The target is anti-sigma F factor from Clostridium kluyveri.

Target sequence: MYDNSMKIEFISKSQNESFARVSVAAFVSQLDPTLDELTDVKTAVSEAVTNSIIHGYENKEGIVKIEASIKGRELILIVEDNGIGIENIDMAMQPLYTSKPELERSGMGFTVMETFMDSLQVESEKNKGTRLIMKKVFNSLS

Starting minibinder sequence: SLKEIETQPLKARAKRIAKKWFYAFFEWMGTDDKDLREILKEEMEVAVEQLEPILAQVLEDLANGENLKDNRDMRRQIKQIIVGYEGVLKQ

The two are predicted to dock like this:
């Protein structure tokens, strides 16, 4: 079905965020993306992996899985963890009306993913982990 | 803001401005240089000023029952940036 795909998984340690970012960027490079398109994907990967490490697994070690698939000019990027999950996705996506932005970065994570990718779908249940499905169409025809 | 026929979707325009805000915000969080932090706050302010009329249009479209899912998503996304900028200003 897909023209190409790859899967990676790694331990939920912060140093693996860069591994994930570089690995997905290398895979996406086959589409000859613009620098902006590539940076968008790297930004989204960083936010998705940080979400799993910080919010999914916070005080525990777990596995983060990434699947990247290409069909035509569309990337489908799936980031999955088996962490604590999200009980109320609609509430978790609402803006926070408080305090210090450095402490509230995690509240912006879904908005970042939605901004830099074309779409974000969140699948999660409390104690069943989280699956983030992102899509982006590459229009680098130069 | 004048009502004009746009060749670009409102969503695409909002995304471009939101990206500028997030790039400035990420850099602002990552530096201790006081002069750079002030420049980055000014960049964030410009982006918020550009998002405000888009939010107004989104709210009008929602009141008219138009494109409910996309407009609810945009409302949430833009409000998140505005709240984030309010937090930056409190620093």
């Amino acid at each position: 079905m897909y023209d190409n795909s790859m899967k990676i998984e790694f331990i939920s340690k912060s140093q693996n965020e860069s591994f994930a970012r570089v690995s997905v960027a290398a895979f996406v490079s086959q589409l000859d993306p613009t620098l902006d398109e590539l940076t968008d994907v790297k930004t989204a990967v960083s936010e998705a992996v940080t979400n799993s490490i910080i919010h999914g697994y916070e005080n525990k070690e777990g596995i983060v899985k990434i699947e990247a698939s290409i069909k035509g000019r569309e990337l489908i990027l799936i980031v999955e963890d088996n962490g604590i999950g999200i009980e109320n996705i609609d509430m978790a996506m609402q803006p926070l009306y408080t305090s210090k932005p450095e402490l509230e970065r995690s509240g912006m994570g879904f908005t970042v993913m939605e901004t830099f990718m074309d779409s974000l779908q969140v699948e999660s249940e409390k104690n069943k982990g989280t699956r983030l499905i992102m899509k982006k169409v590459f229009n680098s025809l130069s | 803001s004048l009502k004009e026929i746009e060749t670009q979707p409102l969503k695409a325009r909002a995304k471009r401005i939101a990206k500028k805000w997030f790039y400035a915000f990420f850099e602002w969080m990552g530096t201790d240089d006081k002069d750079l932090r002030e420049i980055l706050k000014e960049e964030m302010e410009v982006a918020v000023e550009q998002l405000e009329p888009i939010l107004a249009q989104v709210l009008e479209d929602l009141a008219n029952g138009e494109n409910l899912k996309d407009n609810r998503d945009m409302r949430r996304q833009i409000k998140q940036i505005i709240v984030g900028y309010e937090g930056v200003l409190k620093q």

Every structure and binding effect described here is a computer prediction, not a measurement.

Q: True or false: relative to the starting binder, our first parent sequence, K15->T + K19->M would favor binding to the target.

A: False; it is predicted to disfavor binding heavily. In the parent's helix 2, K15 hydrogen-bonds to the backbone of target E114 and M117, while K19 forms a salt bridge with target D40 and lies against T115 and F116. The mutant cannot be placed reliably on the target. Losing both long, positive side chains probably removes polar anchors, though their separate roles are unresolved. The parent stays.

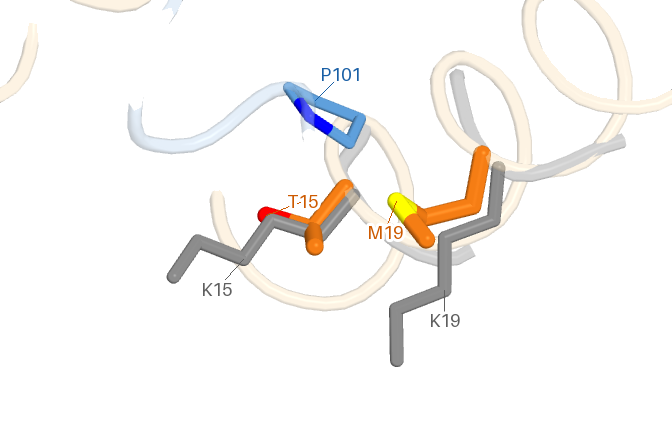
Binder K15->T + K19->M near target P101, with the old binder laid onto the new pose; old side chains are gray, new ones orange and target residues blue. The close-ups each come from a single predicted structure, whose polar contacts are dashed; the text follows the consensus of the predictions, so the two can differ.

Q: Does Y23->K + Q80->N undermine what the parent sequence already does well against the target?

A: No, it is predicted to build on it. Binder K23 keeps the tyrosine's contact with target F116 but gives up T39. In binder helix 4, Q80 meets target P95, M108 and T111 and hydrogen-bonds to the G107 backbone. The shorter N80 rests against P95 and G107 and hydrogen-bonds to T111 and the M93 backbone. Its amide may fit these partners better, but either mutation could account for the gain. This mutant becomes the parent.

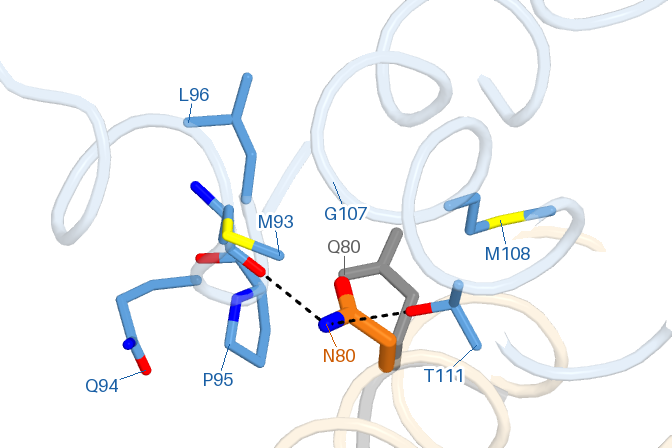
Binder Q80->N among target M93, P95, G107, M108 and T111.

Q: Could you help me understand the effect of N80->Y + Q91->M on how well the binder recognizes the target?

A: Predicted recognition suffers badly. Binder Y80 spreads over target M93, Q94, P95, G107, M108 and T111 and hydrogen-bonds to the Q94 backbone, but the asparagine's bonds to M93 and T111 are gone. At the binder's tail, M91 loses the glutamine's contact with target P101. Broader packing apparently fails to make up for these losses, and neither mutation is kept.

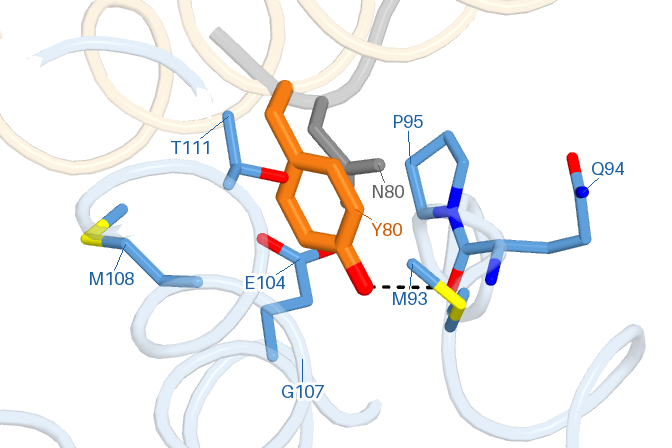
Binder N80->Y with target M93, Q94, P95, G107, M108 and T111.

Q: Does the K15->G + M29->D mutant hold on to the target more tightly?

A: Seemingly not; its predicted grip loosens. Binder K15 lies against target T115 and hydrogen-bonds to the M117 backbone, whereas glycine only grazes T115. Binder position 29 just brushes target R105 as either methionine or aspartate, so the new charge gains no salt bridge. The lost lysine is a plausible cause, and glycine may also destabilize the helix, but D29 could contribute. The parent is unchanged.

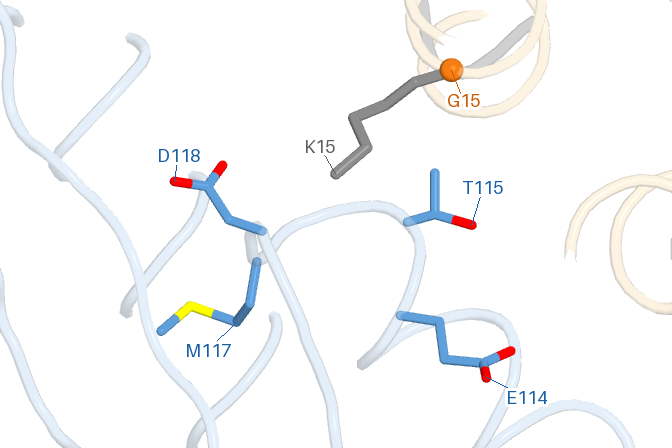
Binder K15->G beside target E114, T115, M117 and D118.

Q: True or false: relative to the parent sequence, K23->H + K79->L would favor binding.

A: True, although the predicted gain is slight. Binder H23 sits against target F116 as the lysine does, and position 79 only skims target P95 before and after. Both mutations reduce positive charge, but the contacts do not explain the improvement. Both are carried forward in the new parent.

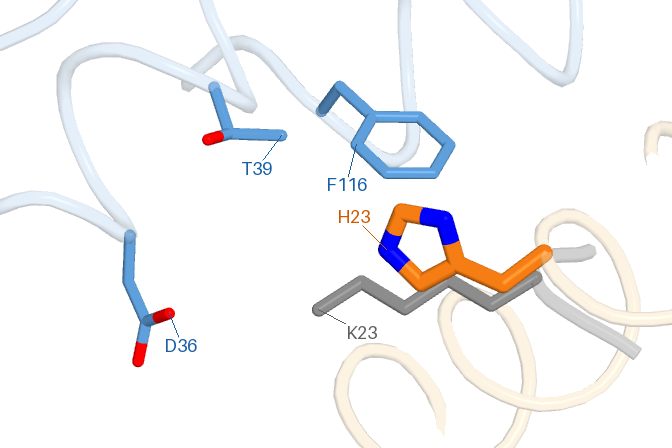
Binder K23->H near target D36, T39 and F116.

Q: Does F22->T + G84->N undermine what the parent sequence does well?

A: Yes, it is predicted to undermine it severely. Binder F22 lies across target M108, T111, V112, T115 and F116, a largely nonpolar helical face, while binder G84 hardly reaches M108. No trustworthy bound arrangement emerges for the mutant. Threonine is probably too small and polar to replace the ring, although adding a side chain at 84 may also interfere. The parent stays.

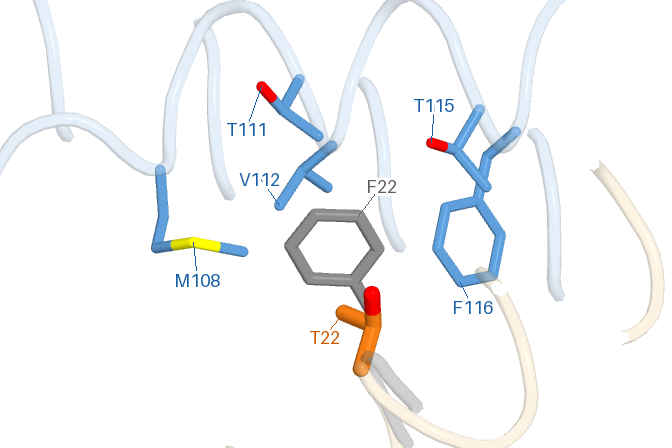
Binder F22->T facing target M108, T111, V112, T115 and F116.

Q: I wonder, how does V83->H affect the binder's recognition of the target?

A: Predicted recognition looks essentially the same. Binder V83 touches P95 and Y97 in a target loop, and histidine shifts to L96 and Y97. Elsewhere, binder K15 gains a salt bridge with target D118, while binder W21 loses target M108. These exchanges seem to balance, and the parent keeps valine.

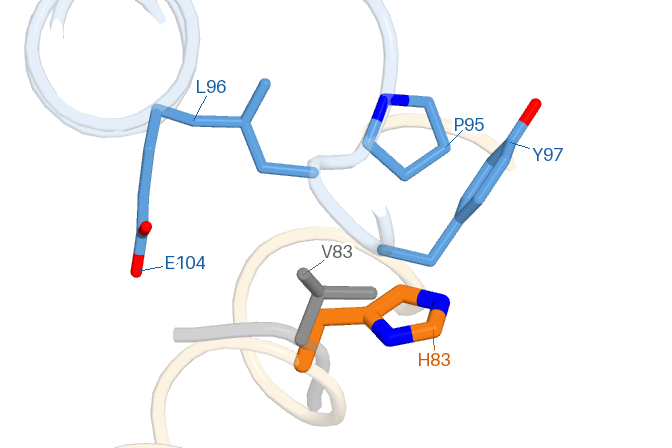
Binder V83->H alongside target P95, L96, Y97 and E104.

Q: Does the L79->V + N80->L mutant hold the target more tightly?

A: Seemingly not; its modelled grip loosens greatly. Binder V79 makes fuller contact with target P95 than leucine does. Binder L80 touches target M108 and T111, but its side chain cannot make the asparagine's hydrogen bonds to M93 and T111. Binder Q77 also loses its hold on target E114. This suggests that position 80 needs a well-placed polar group, though the two mutations are not separated. Neither is kept.

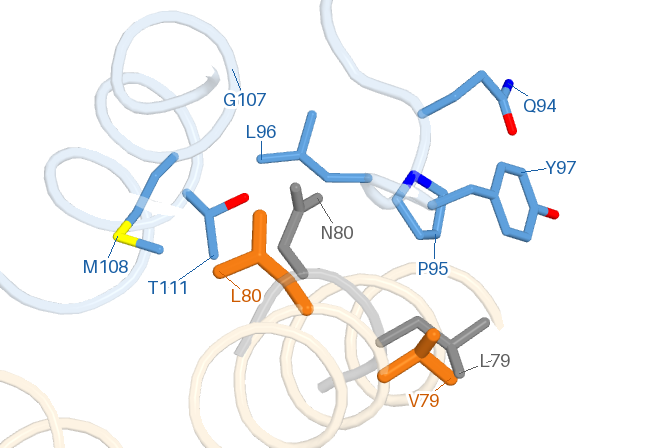
Binder L79->V + N80->L near target Q94, P95, G107, M108 and T111.

Q: True or false: relative to the parent sequence, L79->K + V83->Y would favor binding.

A: False; predicted binding is about the same. Binder K79 settles against target P95, which leucine only brushes, and binder Y83 adds target L96 to the valine's contacts with P95 and Y97. Binder E86 and K90 also reach Y97. More contact with this loop brings no evident net benefit, so the parent stands.

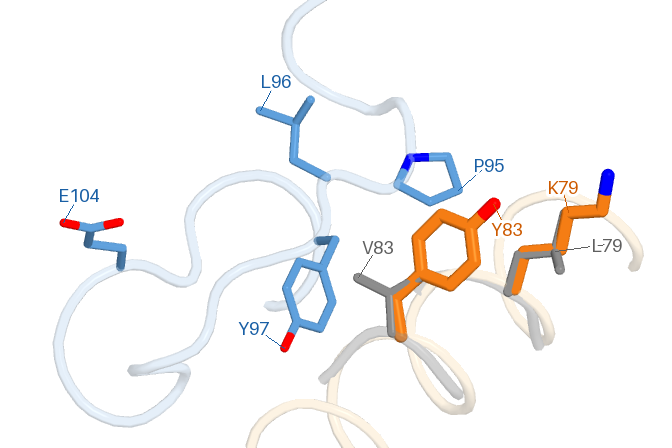
Binder L79->K + V83->Y with target P95, L96, Y97 and E104.

Q: Does W21->F undermine the parent sequence's fit to the target?

A: No, it is predicted to build on it slightly. Binder W21 leans on target M108, whereas the smaller phenylalanine has no lasting target contact. The gains appear elsewhere: binder K15 forms a salt bridge with target D118, and binder N80 and I81 meet target M108 and T111, respectively. A smaller ring may let the surrounding interface settle more closely. This mutant becomes the parent.

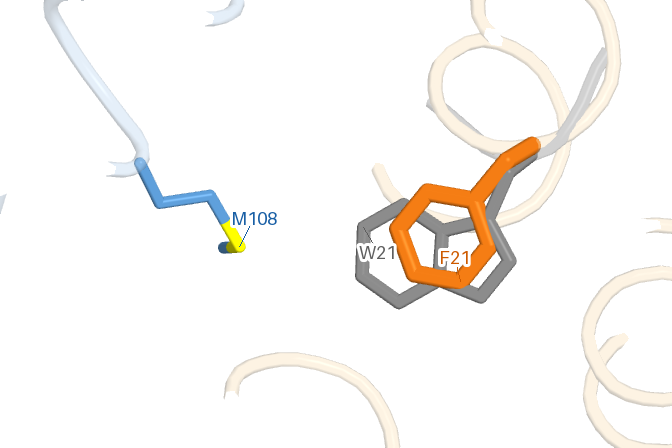
Binder W21->F with target M108.

Q: Could you explain the effect of N67->D on recognition of the target?

A: Recognition looks essentially unchanged in the prediction. Position 67 lies in a binder loop and has no persistent target contact as either residue. Binder D73 now sits near the similarly negative target E114, with no apparent net cost. The parent keeps N67.

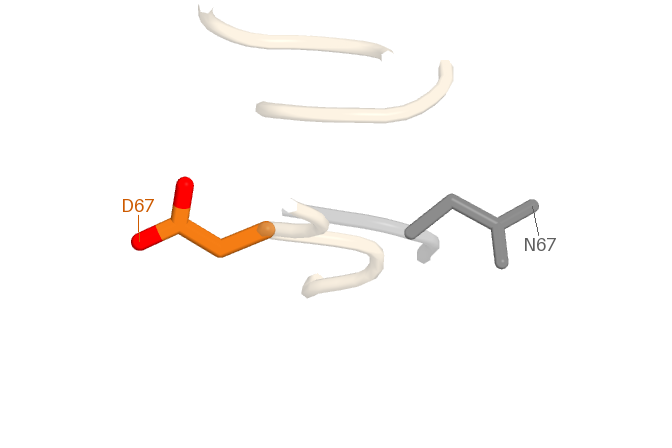
Binder N67->D, with the old binder laid onto the new pose and no target residue close enough to draw.

Q: Does the N64->D + N67->D mutant grip the target more tightly?

A: Seemingly not; its computed grip stays similar. Neither binder position 64, in helix 3, nor loop position 67 engages the target before or after. Contacts shift elsewhere: binder F25 and M29 gain target R105, for example, while binder F22 loses target M108. Extra negative charge away from the interface seems tolerated, but the parent stays.

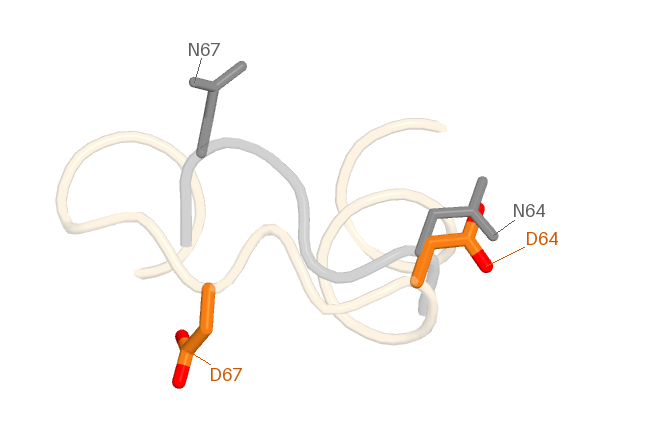
Binder N64->D + N67->D, with no target residue near enough to show.

Q: True or false: relative to the parent sequence, H23->V + R76->Y would favor binding.

A: False; it is expected to disfavor binding strongly. Binder V23 loses the histidine's contact with target F116. In binder helix 4, Y76 still touches target M93, but the arginine's salt bridge with target E114 becomes a hydrogen bond from an uncharged side chain. Binder N80 also loses its bond to the target's M108 backbone. Lost charge pairing, lost packing or both could be responsible. Neither mutation is kept.

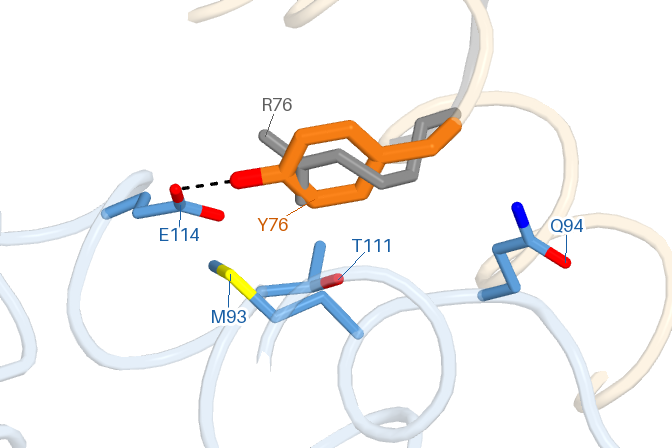
Binder R76->Y among target M93, Q94, T111 and E114.

Q: Does Q77->T + K90->F undermine what the parent sequence already does well?

A: Yes, by a large predicted margin. Binder Q77 lies against target T111 and E114 and hydrogen-bonds to E114, while the shorter threonine keeps only T111. Binder F90 reaches target S99, where the lysine has no stable partner, but binder K15 loses its salt bridge with target D118. Glutamine's reach may matter here, although F90 could share the blame. The parent is unchanged.

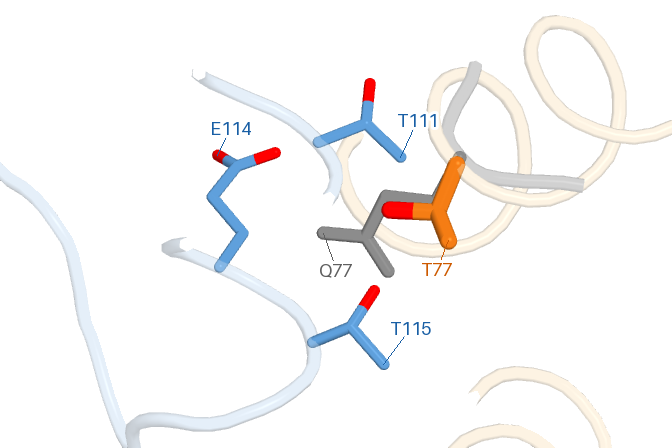
Binder Q77->T beside target T111, E114 and T115.

Q: I wonder what P53->V + V83->A does to the binder's recognition of the target.

A: Modelled recognition looks much the same. Position 53, in binder helix 3, stays out of the interface. Binder A83 keeps target Y97 but lets go of P95. Together with the histidine and tyrosine mutants, this suggests that position 83 accepts side chains of very different sizes. The parent stays.

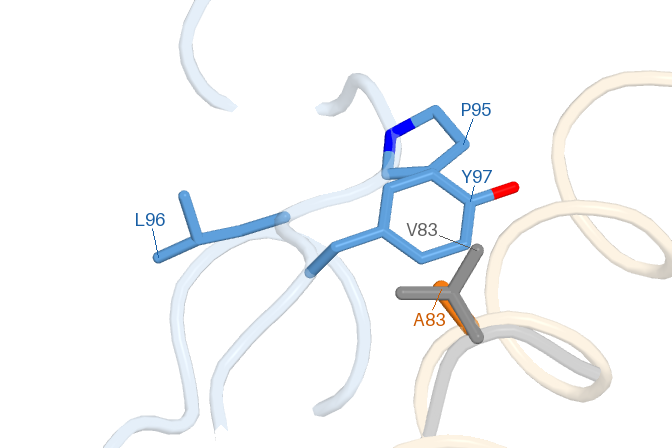
Binder V83->A next to target P95, L96 and Y97.

Q: Does the F22->H + K90->H mutant hold on to the target more tightly?

A: Seemingly not; its predicted grip is far looser. Binder F22 covers the target's helical face from M108 to F116, while binder K90 has no regular partner. The mutant's placement is too uncertain to assign contacts. Histidine is aromatic but smaller and more polar than phenylalanine, so, as with threonine, poorer hydrophobic packing at 22 is the likeliest explanation. Neither mutation is kept.

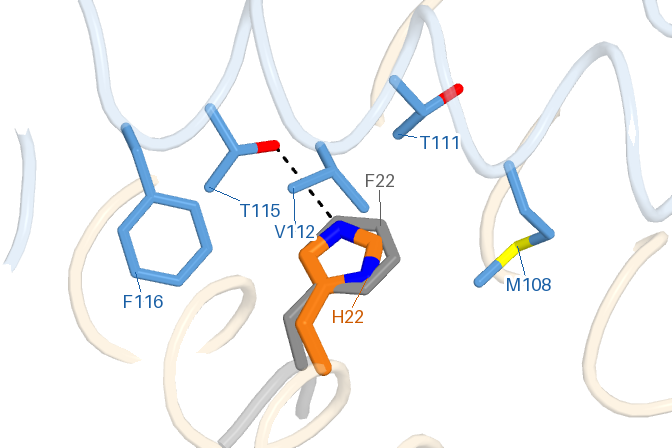
Binder F22->H opposite target M108, T111, V112, T115 and F116.

Q: True or false: relative to the parent sequence, H23->Y + E45->K would favor binding.

A: False; binding is predicted to be essentially unaffected. Either ring at binder position 23 rests against target F116, and the charge reversal at 45, in binder helix 3, lies outside the interface. Binder Q91 gains a hydrogen bond to target E102 without evident benefit. The parent stands.

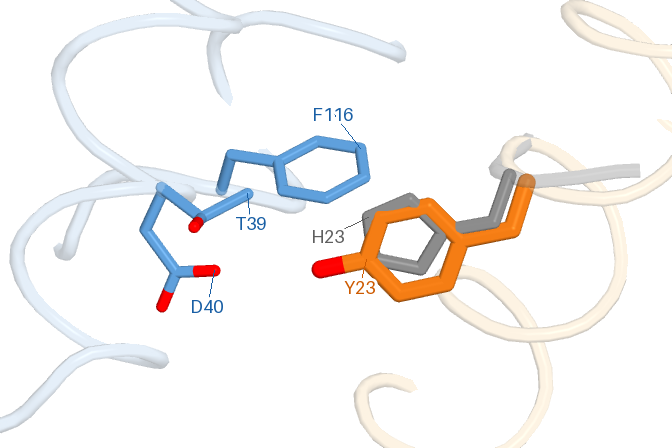
Binder H23->Y near target T39, D40 and F116.

The best design overall carries W21->F + Y23->H + K79->L + Q80->N and is predicted to bind far better than the starting sequence.

Final sequence: SLKEIETQPLKARAKRIAKKFFHAFFEWMGTDDKDLREILKEEMEVAVEQLEPILAQVLEDLANGENLKDNRDMRRQILNIIVGYEGVLKQ

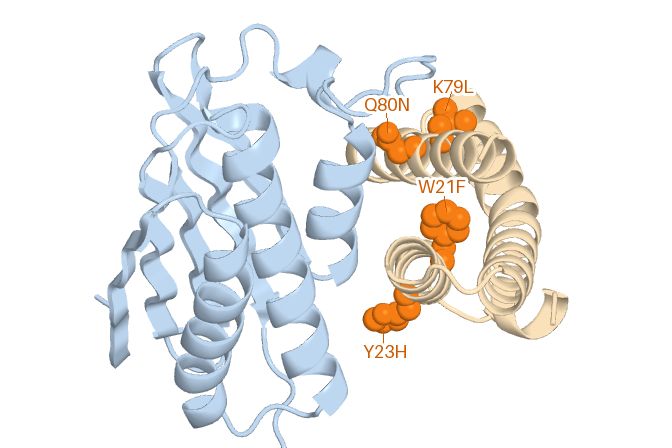
The whole final complex, with the target pale blue, the binder pale orange and side chains that differ from the start as orange spheres.

Against this target, the predictions favor a hydrophobic center flanked by well-placed polar groups, although most of the evidence comes from paired mutations. On binder helix 2, they favor phenylalanine at 22, covering target M108, T111, V112, T115 and F116. They also favor lysines at 15 and 19, the first reaching target D118 and the M117 backbone, the second target D40. Histidine or tyrosine at 23 suits target F116, and phenylalanine slightly outperforms tryptophan at 21.

On binder helix 4, they favor arginine at 76 and glutamine at 77, both engaging target E114, and the compact amide of asparagine at 80, bonding to target T111 and the nearby backbone. Binder position 83 is permissive, and the mutations at outlying positions 45, 53, 64 and 67 make little difference. The predictions argue against a smaller or more polar residue at 22, bulky or nonpolar replacements at 80, and giving up the reach or charge of the polar side chains at 15, 19, 76 and 77.